The target is the carrier domain of fusarin C synthetase from Gibberella fujikuroi.

Target sequence: KPLTETQERLKLGWLKALPFIDAAIGPDTDFFSAGGNSLRIVSLREYITREFGVTVSVFDLFQASTLGEMAAKIDGST

Starting antibody Fv, numbered sequentially along each chain: VH: EVTLKESGPALVKPTQTLTLTCTFSGFSLGTDRVDAGWIRQPPGKALEWLANIFYKDYKEYNPSLKNRLTISKDTSKNQVVLTMTNMDPVDTATYYCARLKKGAFDVWGQGTMVTVSS VL: DIQMTQSPSSLSASVGDRVTITCLASEDILIMIAWYQQKPGKAPKLLIYAIDNLQSGVPSRFSGSGSGTDYTLTISSLQPEDFATYYCQQGAPSPTTFGGGTKVEIK

Folding the sequences together gives this model.
């Protein structure tokens, strides 16, 4: 299952924000099941702002917490 | 319907190692994305978090107890296991396992009372 | 570590009363706060997650609010079955921490 371009770029932000992650991140992987929390979501949001130039809220990322859902939220903001 | 059930000894002696098992029904740990944790409650006192294990095998421990705690999962038995070494009477409590979802525990086992006494 | 200071530790109220319980976090916990109900001899039951989201099967008289460090659980019209102890819990950074509990007694 190839990731979309947005998902690939977002995955890099996940790898930076999470304490430990093995390579099997797919579109249905949940950030909070990979060790995410509110503080790590703040770090991820900062990456999203820099990488994509869009603003998403912590609440948006909490609700849309899989890689695919987050990528769709990012795409919908551009 | 997901249910969790704790099992283990009701009585342990000081210095012994406690092993508790949380058995899942309605879920498969081998194929489903399940995060879980353990929480204890001394009689008449507040809840105290012990440990979490995540689907991606990331683990977190209460730092005041981390040298005494080990959490693991046994997918062949559909179980999450907690081991706590060097038990002391102050560790007397009801021990709960619970499913973890986005930082909250949405399904709890019934709890198992563990008494630590000579 | 984030401390959760829950108040009051106990209260007595009549059926039909509005009851509020507060939790004060030692640091901003953003969105990851949950509330639990525990009846004597029973396991805790999740009522509210992520500040104000009602868990499935929980009566609508329960509501949550707050931001930053200040959070509130409200029971809009207290019922006899609401006799219980209530706990708040933060799940922002590890370690997960709970408040000290609020025992609600119905007169």
């Amino acid at each position: 299952k190839p990731l979309t371009e947005t998902q690939e770029r977002l995955k890099l932000g996940w790898l930076k924000a999470l304490p430990f992650i093995d390579a099997a991140i797919g579109p249905d992987t949940d950030f909070f099941s990979a060790g995410g929390n509110s503080l790590r979501i703040v770090s991820l949001r900062e990456y999203i702002t820099r990488e994509f130039g869009v603003t998403v809220s912590v609440f948006d990322l909490f609700q849309a917490s899989t890689l695919g859902e987050m990528a769709a939220k990012i795409d919908g903001s551009t | 319907e997901v249910t969790l059930k704790e099992s283990g000894p009701a009585l342990v002696k000081p210095t012994q190692t406690l092993t508790l098992t949380c058995t899942f029904s309605g879920f498969s740990l081998g194929t489903d994305r399940v995060d879980a944790g353990w929480i204890r409650q001394p009689p008449g006192k507040a809840l105290e978090w012990l440990a979490n294990i995540f689907y991606k095998d990331y683990k977190e421990y209460n730092p005041s107890l981390k040298n005494r705690l080990t959490i693991s999962k046994d997918t062949s038995k559909n179980q999450v296991v907690l081991t706590m070494t060097n038990m002391d009477p102050v560790d007397t409590a009801t021990y709960y396992c619970a499913r973890l979802k986005k930082g909250a525990f949405d399904v709890w086992g019934q709890g198992t009372m563990v008494t630590v006494s000579s | 570590d984030i401390q959760m200071t829950q108040s009051p530790s106990s209260l007595s109220a009549s059926v039909g009363d509005r009851v509020t319980i507060t939790c004060l976090a030692s640091e901003d916990i953003l969105i990851m706060i949950a509330w639990y109900q525990q009846k004597p001899g029973k396991a805790p039951k999740l009522l509210i997650y992520a500040i104000d989201n009602l868990q499935s099967g929980v009566p609508s008289r329960f509501s949550g609010s707050g931001s930053g460090t200040d959070y509130t659980l409200t029971i809009s019209s207290l019922q006899p079955e609401d006799f219980a102890t209530y706990y708040c819990q933060q799940g922002a950074p590890s370690p997960t921490t709970f408040g000290g509990g609020t025992k609600v007694e119905i007169k």

All structures and binding effects described here are computed rather than measured.

## Heavy Y55K

The first variant changes Y to K at heavy position 55, where the tyrosine only grazes target S33. It is predicted to bind far less tightly than the starting design, which remains the reference. No reliable pose emerges, and the tyrosine's slight contact does not explain so large a loss.

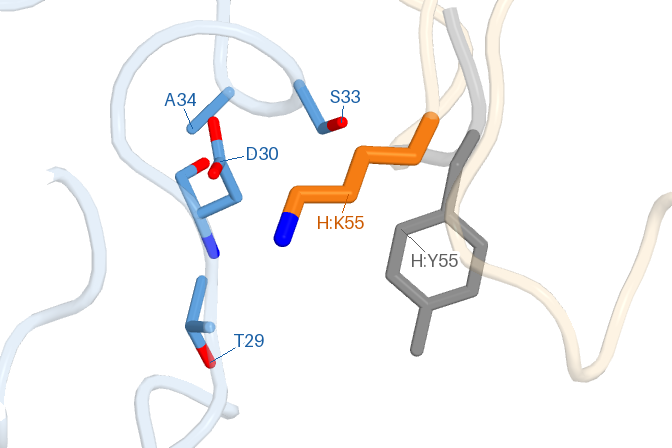
Heavy Y55K overlaid on the reference pose near target D30 and S33, with the old side chain gray, the new one orange and target residues blue. Here and below, any dashes link polar atoms that lie close in one sampled model; the text counts only contacts that most of the models share.

## Heavy R33E and F54Y

R to E at heavy position 33 accompanies F to Y at heavy position 54. The arginine forms a salt bridge with target D28, and the phenylalanine rests against target S33. The result is a predicted affinity gain, and this variant becomes the reference.

Both new residues touch target S33, and the glutamate hydrogen-bonds to the backbone of target D30. Heavy K56 gains a backbone hydrogen bond with target S33, while the light chain reaches target V42 and V58. Better overall seating may outweigh the lost salt bridge, though neither substitution can be credited alone.

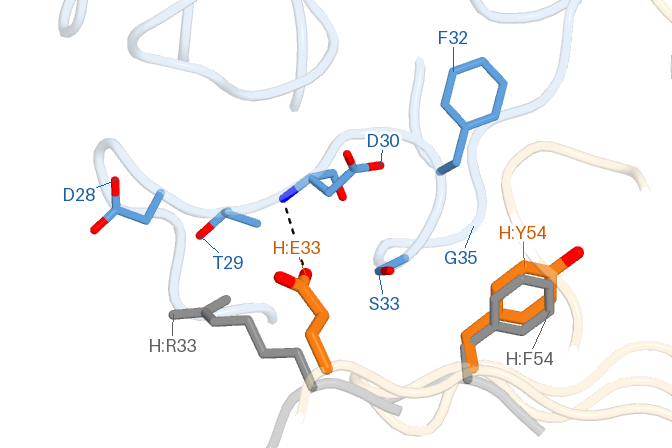
Heavy R33E and F54Y beside target D28, D30 and S33.

## Heavy D35W and Y58I

D to W at heavy position 35 replaces a hydrogen-bond partner of target S33, and Y to I at heavy position 58 replaces a ring lying against target P19, F20 and G35. Together they produce far looser predicted binding than the reference. Without a credible pose, crowding by tryptophan and loss of the ring both remain possible causes.

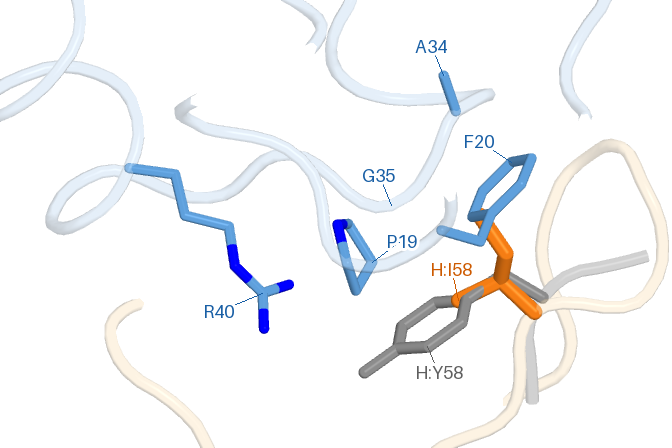
Heavy Y58I overlaid on the reference pose near target P19, F20 and G35.

## Light I31L

I to L at light position 31 reshapes a side chain touching target V58, F59 and F62. Incorporating it is expected to leave affinity about the same, so the reference stands. Leucine keeps the first two contacts and loses the third, suggesting some tolerance in hydrophobic shape here.

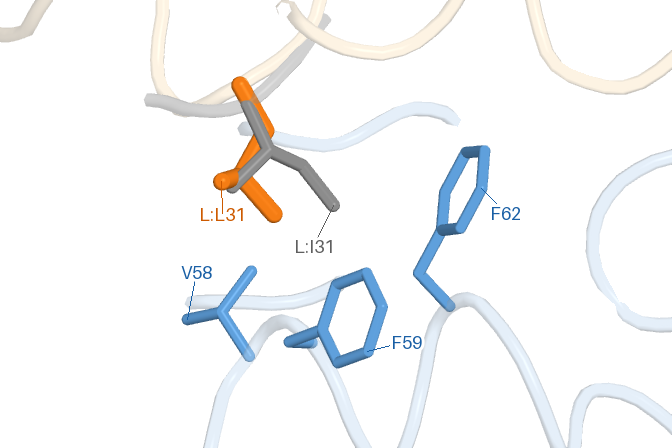
Light I31L beside target V58, F59 and F62.

## Heavy Y58M and light L30K

This variant combines Y to M at heavy position 58 with L to K at light position 30. The tyrosine covers target P19, F20 and G35, and the leucine meets target S38 and V42. The modelled complex is less tight than the reference. Methionine retains only target G35, while lysine keeps both of leucine's partners. Either reduced packing or a charge beside valine could be responsible.

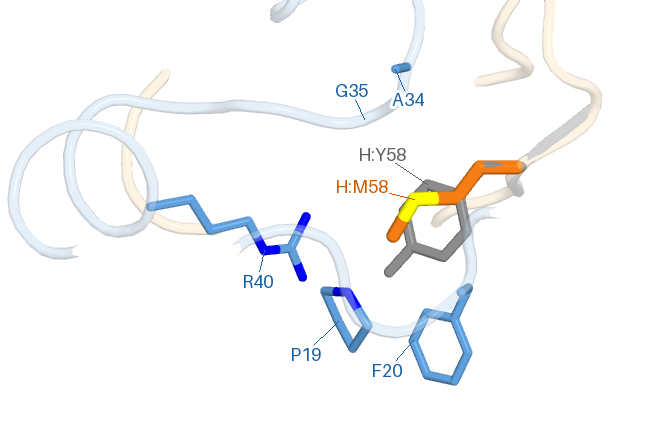
Heavy Y58M beside target P19, F20 and G35.

## Light L30I

L to I at light position 30 moves the branch point of the side chain against target S38 and V42. Predicted affinity rises, and the substitution joins the reference. Isoleucine keeps both partners and adds target L39. Light M32 and A92 now pack against target N37, although a few other light-chain contacts disappear. Since the two residues are isomers, shape is the likely explanation.

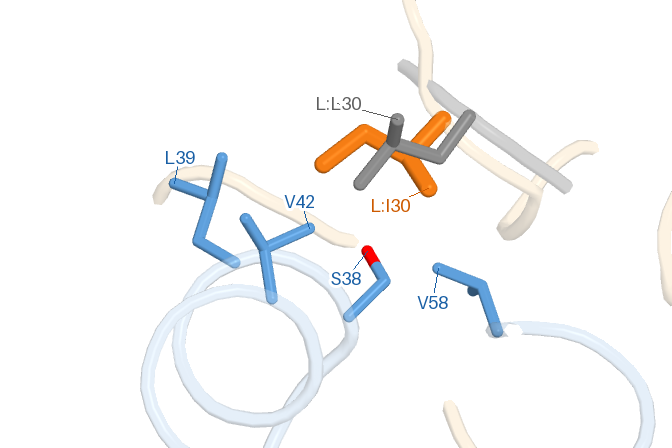
Light L30I beside target S38, L39 and V42.

## Heavy K56L

K to L at heavy position 56 replaces a lysine that forms a salt bridge with target D22, hydrogen-bonds to the backbones of target A24 and S33, and touches target S33 and A34. Compared with the reference, it produces tighter predicted binding and is carried forward.

Leucine preserves that packing and the backbone bond to target S33, and also reaches target I21. Burying nonpolar surface probably repays more than the lysine's polar contacts, which must compete with water.

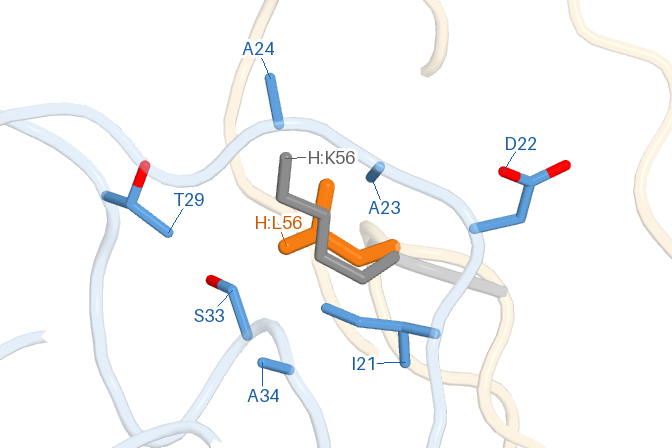
Heavy K56L among target I21, D22, A24, S33 and A34.

## Light A92N

A to N at light position 92 enlarges a residue resting on target N37. This is expected to reduce affinity sharply. Asparagine touches the same residue, so the contacts offer little explanation. A polar amide may be losing its water without finding a hydrogen-bond partner.

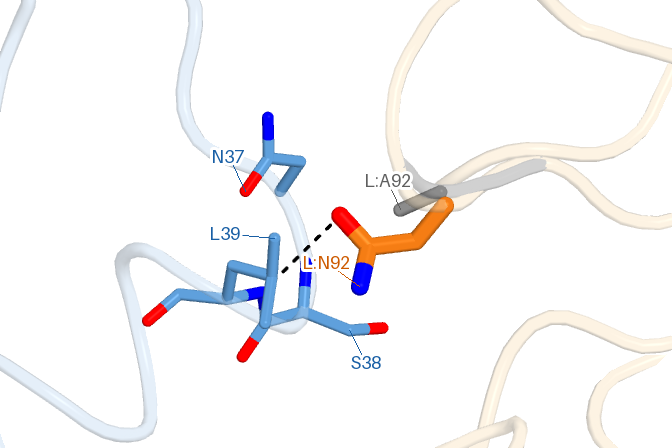
Light A92N beside target N37, S38 and L39.

## Heavy L56G

L to G at heavy position 56 removes the side chain contacting target I21, S33 and A34. The variant is predicted to bind much less tightly than the reference. The backbone hydrogen bond with target S33 survives, but this position's packing is gone. The side chain therefore appears important, and glycine may also loosen the loop.

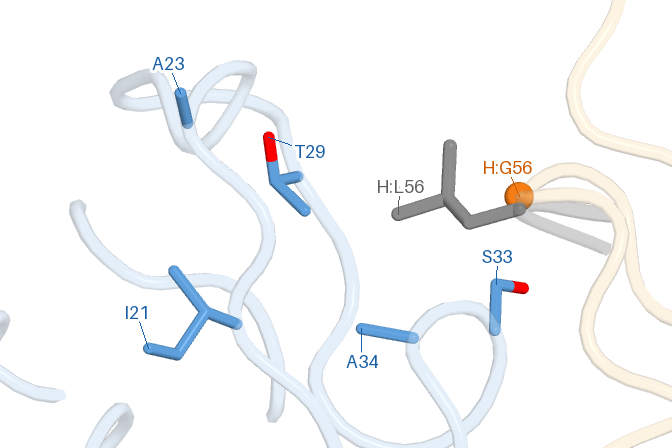
Heavy L56G beside target I21, S33 and A34.

## Heavy Y55W

Y to W at heavy position 55 enlarges a ring that now packs against target S33. A large predicted affinity loss follows. Tryptophan keeps that contact, while heavy K102 loses a hydrogen bond to the backbone of target Q63. The bulkier ring may disturb the fit, but the contacts hardly account for the size of the effect.

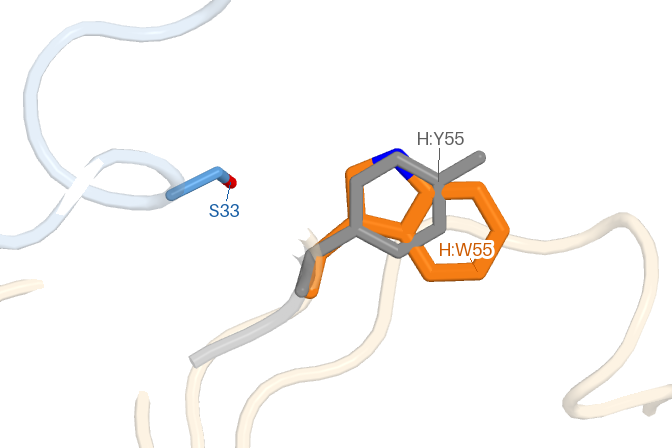
Heavy Y55W beside target S33.

## Heavy L56I

L to I at heavy position 56 alters the residue that touches target I21, S33 and A34 and shares a backbone hydrogen bond with that serine. Relative to the reference, it produces much looser computed binding. Isoleucine meets only target F20 and A34, and the backbone bond is lost. Branching next to the main chain seems to suit this loop poorly.

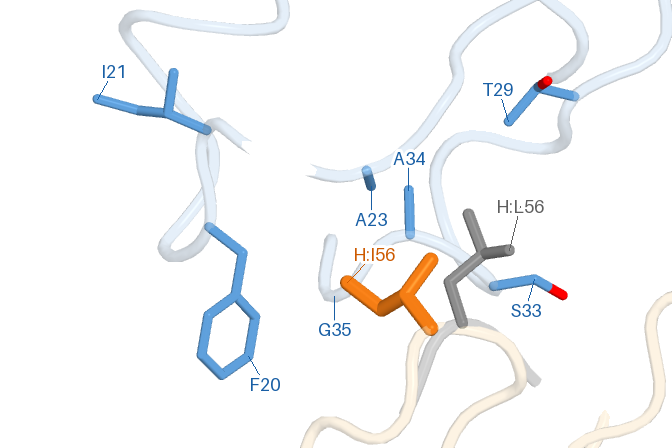
Heavy L56I beside target F20, I21, S33 and A34.

## Heavy Y58D

Y to D at heavy position 58 replaces the ring over target P19 and G35. Incorporating it is predicted to reduce affinity greatly, and no dependable pose is found. A short, charged side chain is probably a poor substitute for a broad ring against proline and glycine.

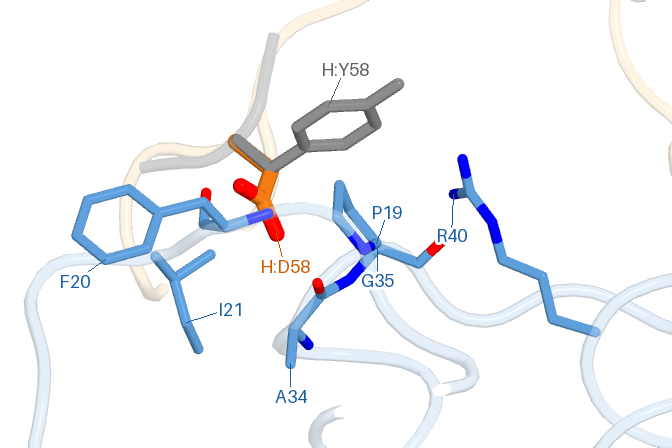
Heavy Y58D overlaid on the reference pose near target P19 and G35.

## Light M32R

M to R at light position 32 changes a residue nestled among target F32, N37, S38 and F62. The modelled complex is far less tight than the reference. Arginine keeps both phenylalanine contacts and hydrogen-bonds to target S65 and the backbone of target F62, but it leaves target N37 and S38 and the pose shifts. The new bonds apparently cannot pay for accommodating a longer, charged side chain.

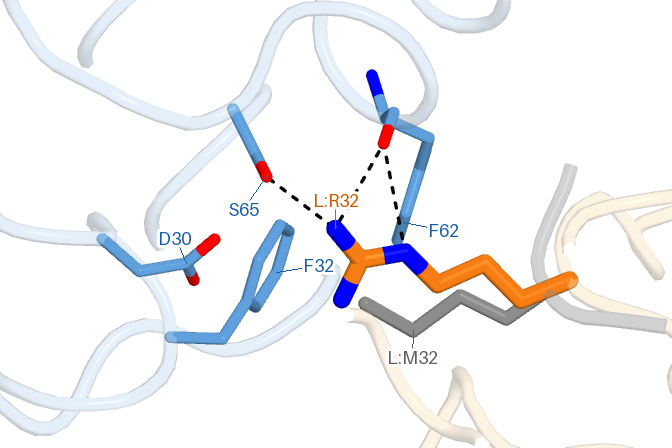
Light M32R near target F32, F62 and S65, with the reference binder overlaid on the new pose.

## Heavy Y54L

Y to L at heavy position 54 replaces a ring lying on target G35. The variant shows a large loss of predicted affinity. Leucine touches target S33 instead, while heavy L56 loses target I21 and heavy E33 loses its hydrogen bond to target S33. The ring may help position its neighbours.

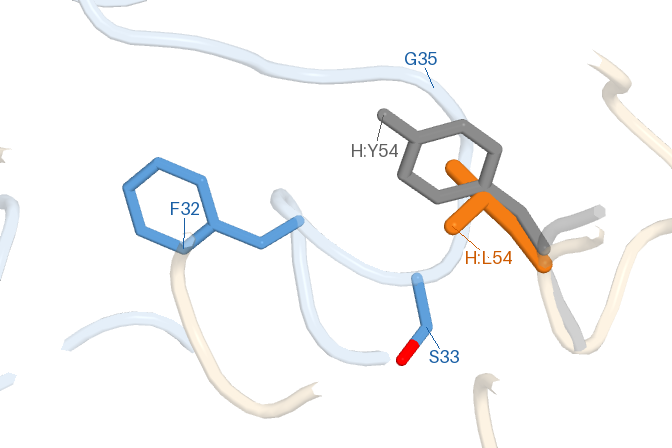
Heavy Y54L beside target F32, S33 and G35.

## Heavy Y55S and L56I

Y to S at heavy position 55 is paired with L to I at heavy position 56. Both old residues touch target S33, and the leucine also reaches target I21 and A34. The pair produces far looser predicted binding than the reference. Serine scarcely reaches target S33, and isoleucine keeps only target A34. Because isoleucine alone is already costly, the serine's share is unclear.

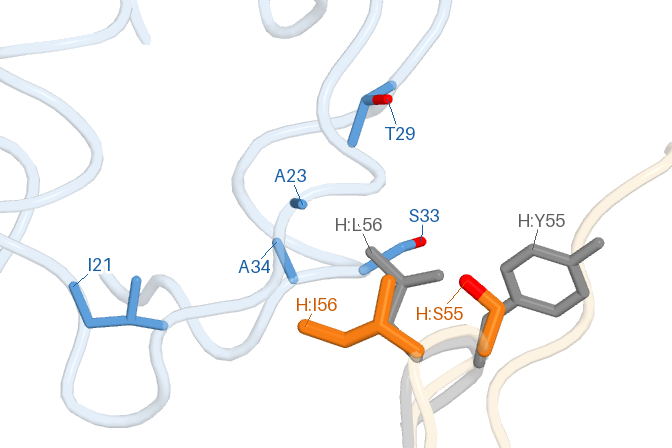
Heavy Y55S and L56I beside target I21, S33 and A34.

## Heavy E33T and Y55L

E to T at heavy position 33 accompanies Y to L at heavy position 55. The glutamate hydrogen-bonds to target S33 while lying near the like charge of target D30, and the tyrosine leans on the same serine. Incorporating both is expected to reduce affinity. Leucine maintains the packing, but threonine only brushes target S33. Losing the hydrogen bond or the ring may outweigh any relief from repulsion.

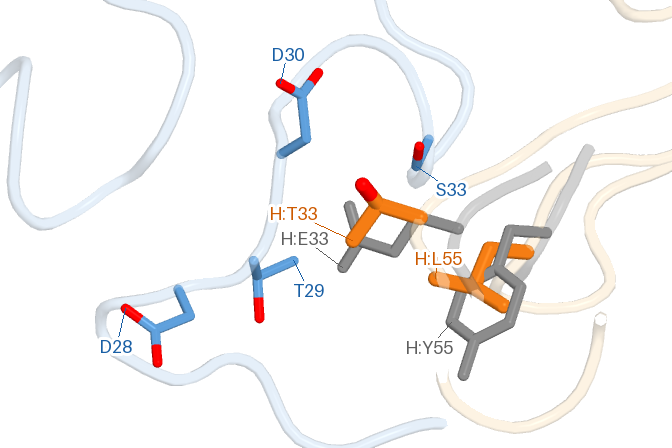
Heavy E33T and Y55L beside target D30 and S33.

## Light I30L

I to L at light position 30 restores the starting residue where isoleucine touches target S38, L39 and V42. The variant is predicted to bind less tightly than the reference. The contact with target L39 disappears, as does that between light M32 and target N37, supporting the inference that isoleucine's shape fits this surface better.

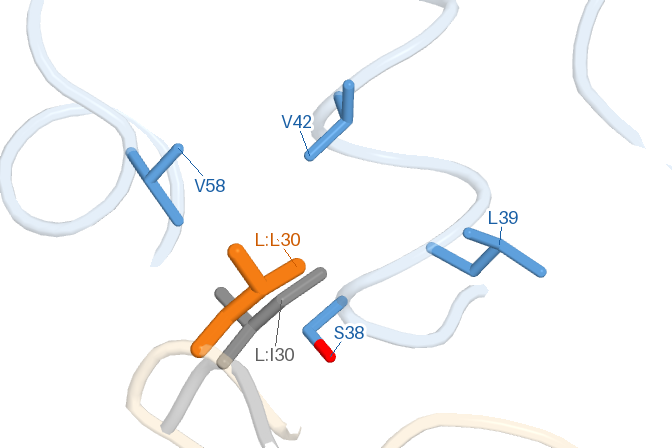
Light I30L beside target S38, L39 and V42.

## What the target wants from a binder

The best design carries heavy R33E, F54Y and K56L with light L30I, and is predicted to bind far more tightly than the starting design.

Its sequences are: VH: EVTLKESGPALVKPTQTLTLTCTFSGFSLGTDEVDAGWIRQPPGKALEWLANIYYLDYKEYNPSLKNRLTISKDTSKNQVVLTMTNMDPVDTATYYCARLKKGAFDVWGQGTMVTVSS VL: DIQMTQSPSSLSASVGDRVTITCLASEDIIIMIAWYQQKPGKAPKLLIYAIDNLQSGVPSRFSGSGSGTDYTLTISSLQPEDFATYYCQQGAPSPTTFGGGTKVEIK

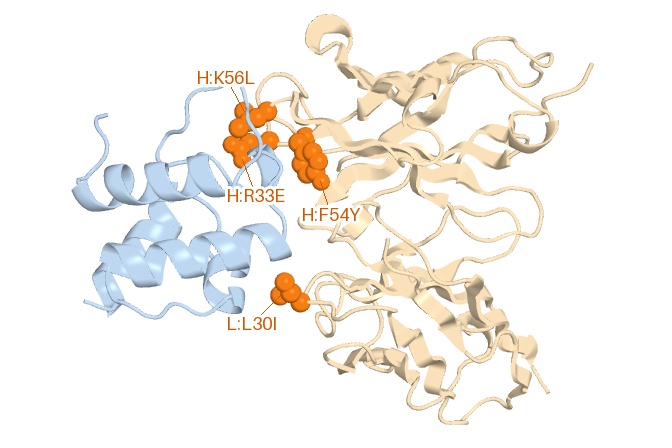
The whole final complex, with the target pale blue, the binder pale orange and side chains that differ from the start as orange spheres.

The predictions favor a heavy chain fitted closely around target S33 to G35. Leucine is preferred at heavy 56, where it reaches target I21 while keeping a backbone hydrogen bond, with tyrosines at heavy 54, 55 and 58. Glutamate at heavy 33 bonds to target S33, although its contribution is never isolated.

On the light chain, they favor isoleucine at 30 against target L39, uncharged methionine at 32 against target F32 and F62, and small alanine at 92, while 31 accepts isoleucine or leucine. Heavy K102 also packs against both phenylalanines and forms hydrogen bonds nearby, but no variant tests it.

The predictions disfavor lysine or tryptophan at heavy 55, glycine or isoleucine at heavy 56, loss of the ring at heavy 54 or 58, arginine at light 32 and asparagine at light 92. Hydrophobicity alone is an incomplete guide: exchanging leucine and isoleucine raises, lowers or preserves predicted affinity depending on the site.